Student: Staphostatin B from Staphylococcus aureus offers a site where acidic and basic side chains lie among hydrophobic patches and polar loops. How can a nanobody suit them all?

The target is: MYQLQFINLVYDTTKLTHLEQTNINLFIGNWSNHQLQKSICIRHGDDTSHNQYHILFIDTAHQRIKFSSIDNEEIIYILDYDDTQHILMQTSSKQGIGTSRPIVYERLV

The starting nanobody is: EVQLLESGGGLVQPGGSLRLSCAASGFTFSKNDLYWVRQAPGKGPEWVSTIAFSGGRTYYADSVKGRFTISRDNSKNTLYLQMNSLRAEDTAVYYCAKDTRTGIPFEFGYRGQGTLVTVSS

A model of the two together, with the target as the first chain:
């Protein structure tokens, strides 16, 4: 019943500060929205991973990351950390023409 | 049939306040996340705020945090947006909405016809 999206985040760890790496790690895990019957699985990836998403921006002040799929760079995904049990994911266009509402995902145990 | 009807827009000066309302029918109001979206002239739709049906959690776009407050009254099937400290960049048509397709950018689910807020000196 649940639609599952795999998100393998690809980035160069040698170019990140400790705080930036910690910021990415906030989102790693399995998450779901029961109302929409959607799940996301966010993991560390590399250039051999399926479902690659490249990190475009890390905003440590807002506990946020932005990334895009290698398959469609026109869509920008934005993850915001709320707490250990909740994250928000929304989309924007590369051209900056507005933003979607966020989907609130709950952490799966 | 899902119906959402926004009201309360108008002309205000910078620094002013407005309270928007959204009357809802045709669905179980208390079991739905609800949100406000706005669209300025010549721009794409921009999410403003969400209120979750469970637990009453609220979320805000960075551009409105601390100035706008989303609330709901399940007994009246009504969603509200209190807008304080309004700025010129808040000028837009404001829509209330429910249900949206995830992963499809800029698609609204159900929304009303909107209410215009103009912030001008």
């Amino acid at each position: 019943m649940y639609q599952l999206q795999f998100i393998n985040l690809v980035y160069d760890t040698t170019k990140l500060t400790h705080l930036e790496q910690t910021n990415i790690n906030l989102f790693i895990g399995n998450w779901s929205n029961h109302q929409l019957q959607k799940s996301i699985c966010i993991r560390h990836g590399d250039d051999t991973s399926h479902n690659q998403y490249h990190i475009l921006f890390i905003d440590t002040a807002h506990q946020r990351i932005k990334f895009s799929s290698i398959d469609n760079e026109e869509i920008i995904y934005i993850l915001d950390y709320d707490d250990t049990q909740h994250i928000l994911m929304q989309t924007s266009s590369k051209q900056g023409i507005g933003t979607s509402r966020p989907i609130v995902y709950e952490r799966l145990v | 049939e899902v119906q959402l009807l926004e009201s309360g827009g108008g002309l205000v000066q910078p620094g002013g306040s407005l309270r928007l309302s959204c009357a809802a029918s045709g669905f179980t109001f208390s079991k739905n996340d609800l949100y406000w979206v706005r669209q300025a002239p010549g721009k794409g739709p921009e999410w403003v705020s969400t209120i979750a049906f469970s637990g009453g959690r609220t979320y805000y776009a960075d551009s409105v945090k601390g100035r706008f407050t989303i609330s709901r009254d399940n007994s009246k099937n009504t969603l509200y947006l209190q807008m304080n400290s309004l700025r010129a960049e808040d000028t837009a048509v404001y829509y209330c909405a429910k249900d949206t397709r995830t992963g499809i950018p800029f698609e609204f689910g159900y929304r009303g016809q909107g209410t215009l807020v103009t912030v001008s000196s």

Tutor: It starts with its Arg57 paired with target Asp82 and Asp83, its Asp62 with target Arg64, and its Tyr35 and Trp47 against target Arg101. Numbering is sequential along each chain, not by an antibody scheme. All structures here are computed, and binding effects are predicted from them rather than measured.

Student: What about methionine in place of Leu34, a CDR1 residue with no steady target contact?

Tutor: Predicted binding is about the same, so the start remains the running best. The pose shifts, but methionine finds no lasting contact either.

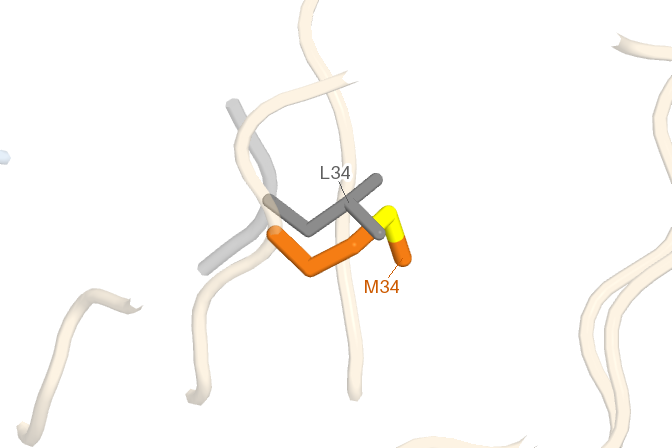
Methionine in place of Leu34, with no target residue near enough to draw; close-ups show old side chains gray, new ones orange and target residues blue. Here and below, any dashes link polar atoms that lie close in one sampled model; a bond that most other predictions lack is treated as absent in the text.

Student: And glutamate in place of Asp99 with glycine in place of Glu107? Neither original CDR3 residue holds a target contact.

Tutor: The predicted effect is slightly positive, and the pair becomes the running best. Glu99 forms a salt bridge with target Arg101 and lies against target Gln35 and Leu36, while Gly107 has no steady partner. Glutamate's longer reach may help, but this trial cannot separate the substitutions.

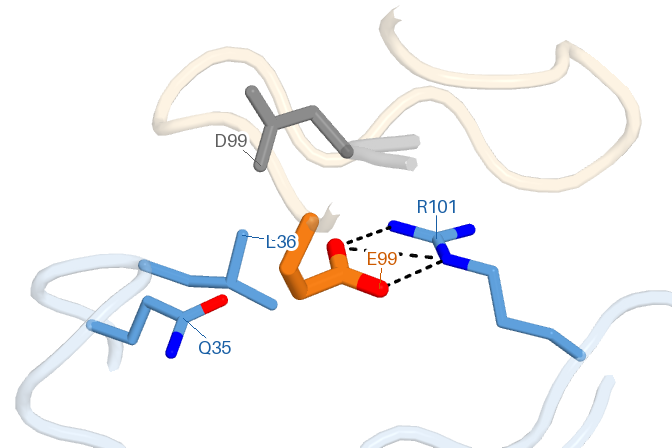
Glutamate in place of Asp99, with target Gln35, Leu36 and Arg101.

Student: The binder has its own Arg101, which grazes target Gln35, Leu36 and Gln37. What does proline in its place do?

Tutor: The predicted effect is neutral, and arginine stays. Proline only brushes target Leu36 and Lys38, apparently trading one marginal contact for another.

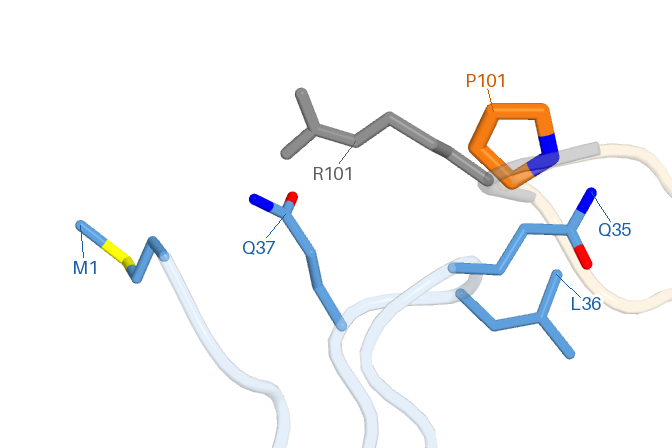
Proline in place of binder Arg101, with target Gln35, Leu36 and Gln37.

Student: Suppose that substitution comes with proline in place of Phe106, whose ring rests on target Thr91, Ser92 and Gly98 through Ser100?

Tutor: Predicted binding is weaker, so both are dropped. Pro106 keeps the loop contacts but loses Thr91 and Ser92, and binder Tyr59 loses its hydrogen bond to target Asp82. Since Pro101 alone is neutral, losing the aromatic ring is the likelier cause, though the prolines may act together.

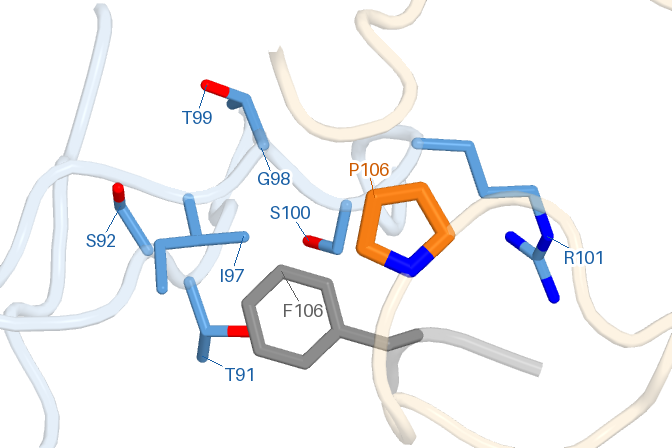
Proline in place of Phe106, with target Thr91, Ser92 and Ile97 through Arg101.

Student: Binder Pro105 lightly touches target Thr91, Ser100 and Arg101. How does asparagine fare in its place?

Tutor: It ties with the running best and is not kept. Asparagine merely skims Thr91, so its amide seems to add little.

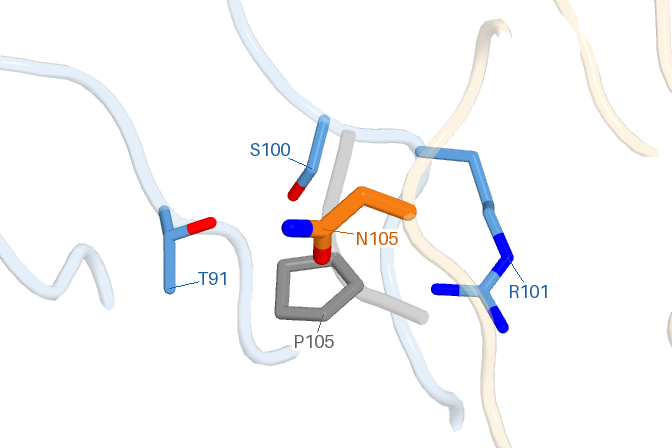
Asparagine in place of Pro105, with target Thr91, Ser100 and Arg101.

Student: What of aspartate in place of Thr100, together with proline in place of binder Arg101? Both old residues brush target Leu36.

Tutor: Predicted binding hardly changes, and neither carries forward. Asp100 has no stable contact and Pro101 only grazes Leu36, so the new charge appears unused.

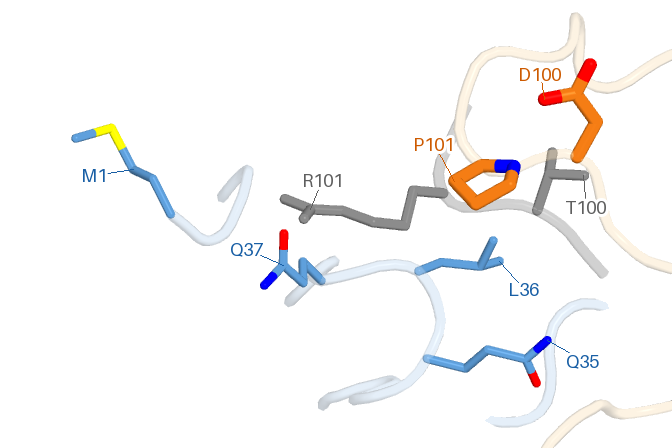
Aspartate in place of Thr100 and proline in place of binder Arg101, with target Gln35, Leu36 and Gln37.

Student: And tryptophan in place of Glu99, which meets target Gln35 and Leu36 and pairs with target Arg101?

Tutor: Predicted binding is far weaker, so glutamate stays. No reliable pose emerges, leaving no contacts to inspect. Plausibly the bulky, neutral ring both forfeits the salt bridge and crowds the site.

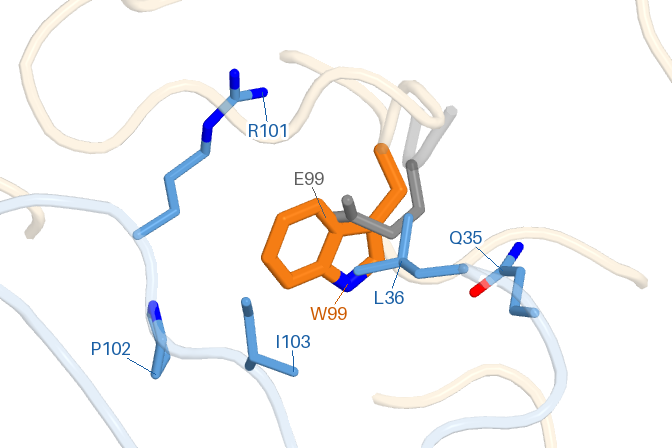
Tryptophan in place of Glu99, with target Gln35, Leu36 and Arg101 through Ile103.

Student: Binder Gly107 has no regular partner. What happens with glutamine in its place?

Tutor: The two are level by the score, and glycine remains. Gln107 makes a backbone hydrogen bond to target Arg101, and further bonds appear elsewhere. The contacts do not explain why no gain follows.

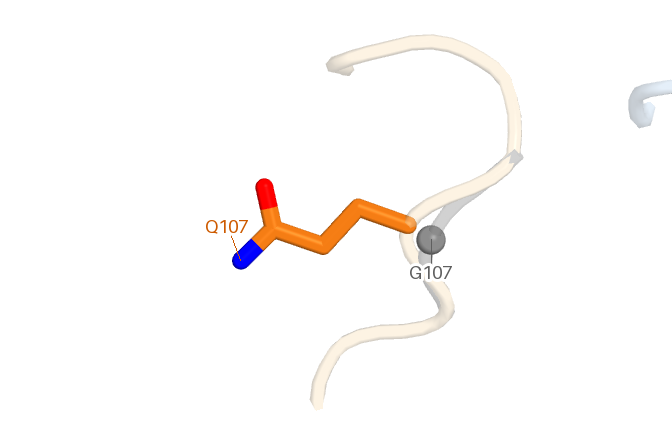
Glutamine in place of Gly107, with no target residue close enough to show.

Student: How about serine in place of Pro105, at the fringe of target Thr91, Ser100 and Arg101?

Tutor: The predicted effect is negligible, leaving the running best as it is. Serine adds a backbone hydrogen bond to target Ser100, perhaps offset by binder Glu99 slipping off target Gln35 and Leu36.

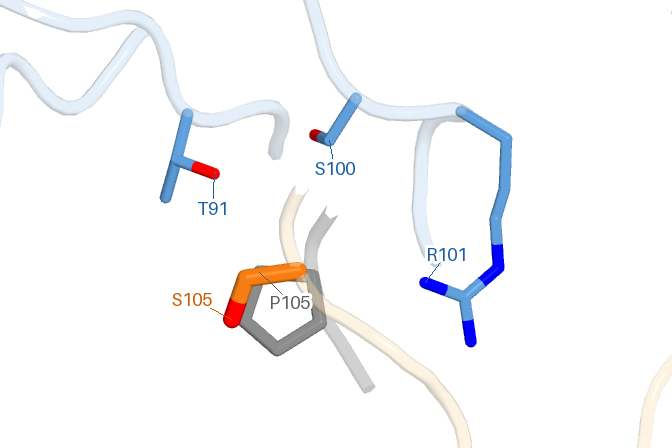
Serine in place of Pro105, with target Thr91, Ser100 and Arg101.

Student: And serine in place of Gly103, which only just reaches target Leu36, Lys38 and Arg101?

Tutor: Predicted binding is stronger, making this the running best. Ser103 hydrogen-bonds to target Arg101, binder Glu99 settles against that same arginine, and binder Arg101 closes onto target Leu36. A small hydroxyl probably suits this spot by giving the target's arginine another partner without crowding it.

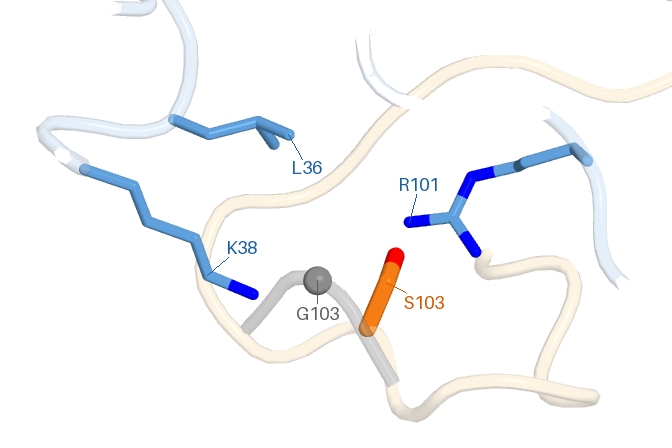
Serine in place of Gly103, with target Leu36, Lys38 and Arg101.

Student: With Ser103 present, binder Pro105 still skims the same residues. What does serine in its place do now?

Tutor: This time the predicted effect is negative, so proline stays. Serine only brushes target Thr91 and Ser100. Although framework hydrogen bonds appear, binder Ile104 loses its backbone bond to target Arg101. Proline's rigidity may matter more in the loop that contains Ser103.

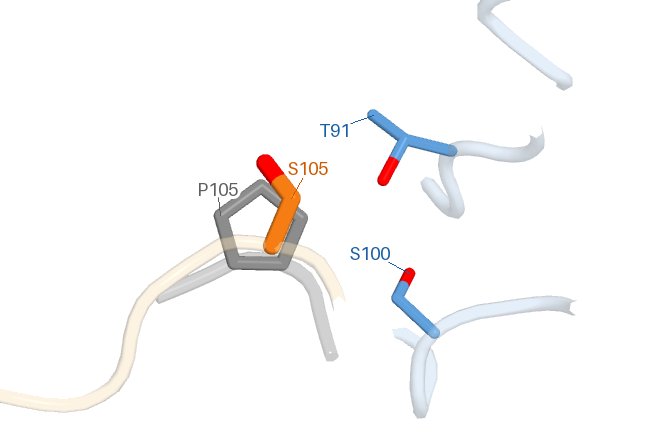
Serine in place of Pro105, with target Thr91 and Ser100.

Student: In CDR1, Asn32 makes glancing contact with target Gln35. What about tyrosine in its place?

Tutor: Predicted binding is essentially unchanged, and asparagine is retained. Tyrosine gets no firmer hold on Gln35, suggesting that its extra surface goes unused.

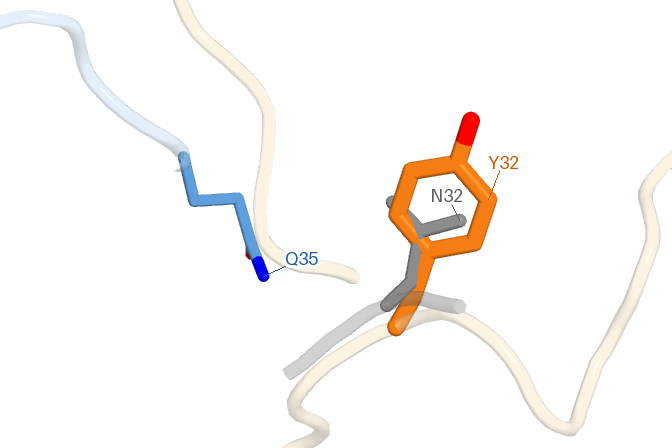
Tyrosine in place of Asn32, with target Gln35.

Student: Binder Arg101 now lies against target Leu36 and Gln37 and hydrogen-bonds to the latter. How does proline in its place compare here?

Tutor: It is inferior by the score and is set aside. Proline keeps only faint contacts, and binder Asp62 loses its salt bridge to target Arg64. The once neutral substitution probably costs something now because the arginine has interactions to lose.

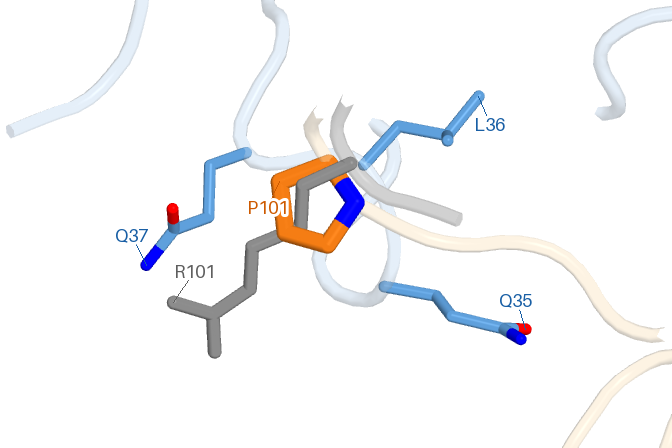
Proline in place of binder Arg101, with target Gln35, Leu36 and Gln37.

Student: What about threonine in place of Arg57, the CDR2 residue that bridges to target Asp82 and Asp83 and leans on target His86?

Tutor: The predicted effect is strongly negative, and arginine stays. The binder cannot be placed with confidence. A short, uncharged side chain presumably cannot reach or complement that acidic pair.

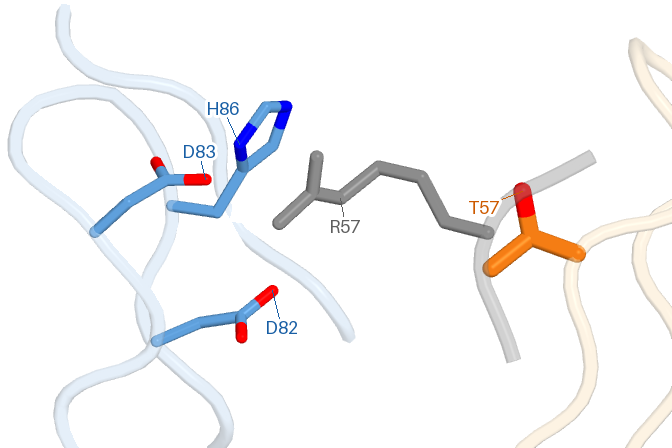
Threonine in place of Arg57, with target Asp82, Asp83 and His86.

Student: And aspartate in place of Glu99, which currently touches target Leu36 and pairs with target Arg101?

Tutor: Predicted binding is weaker, so glutamate is kept. Aspartate only grazes target Gln35 and Arg101, and the salt bridge disappears. This trial isolates position 99 and suggests that the charge needs glutamate's extra methylene to reach its partner.

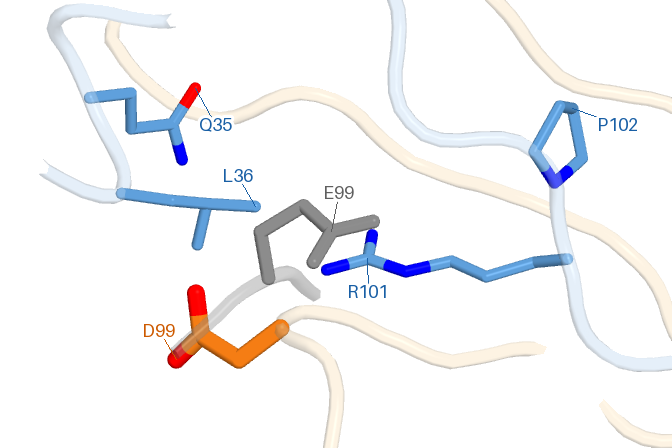
Aspartate in place of Glu99, with target Gln35, Leu36, Arg101 and Pro102.

Student: What does leucine do in place of Ala52, a CDR2 residue without consistent target contact?

Tutor: It is superior by the score and becomes the running best. Leucine reaches target Val104, which binder Tyr59 also touches, probably covering hydrophobic surface that alanine is too short to meet.

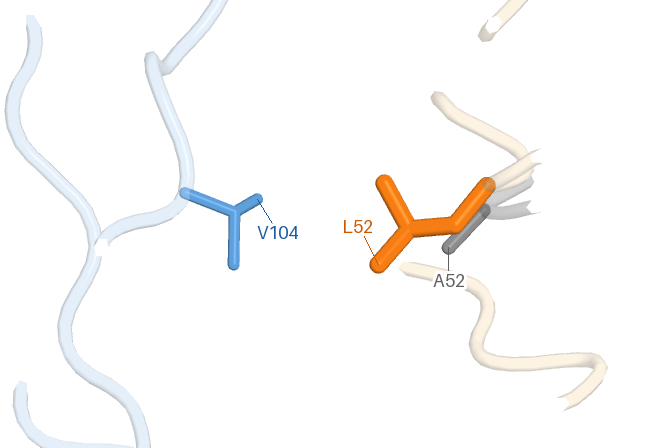
Leucine in place of Ala52, with target Val104.

Student: Which design is best overall?

Tutor: The one carrying Leu52, Glu99, Ser103 and Gly107. Its predicted binding is far stronger than the start's, though its modelled interface is only moderately confident.

Its sequence is: EVQLLESGGGLVQPGGSLRLSCAASGFTFSKNDLYWVRQAPGKGPEWVSTILFSGGRTYYADSVKGRFTISRDNSKNTLYLQMNSLRAEDTAVYYCAKETRTSIPFGFGYRGQGTLVTVSS

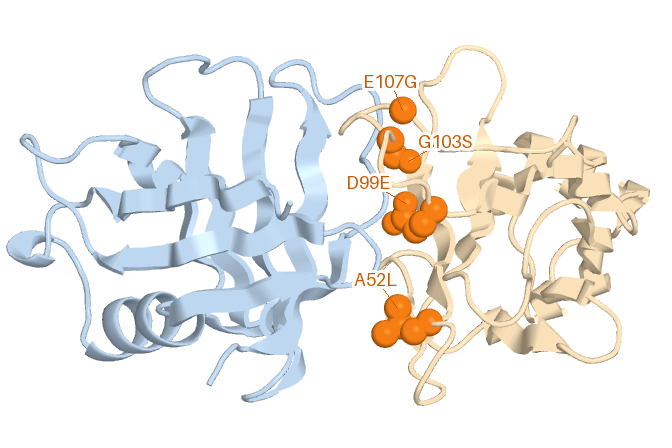
The whole final complex, with the target pale blue, the binder pale orange and side chains that differ from the start as orange spheres.

Student: So what does this target want from a binder?

Tutor: The predictions favor opposite charges with enough reach: binder Arg57 for target Asp82 and Asp83, and binder Glu99 for target Arg101, supported by a small hydroxyl at 103. They also favor a hydrophobic leucine at 52 against target Val104, arginine at binder 101 beside target Gln37, and probably an aromatic ring at 106 over target Thr91 and Ser92. Binder Tyr35, Trp47, Tyr59 and Asp62 contribute contacts too, though no trial tests them.

They disfavor a shortened or bulky residue at 99, a short neutral one at 57, and prolines at 101 and 106 together. Once Ser103 is present, they also count against proline at 101 and serine at 105, so a substitution tolerated in one loop needs rechecking when its neighbours change.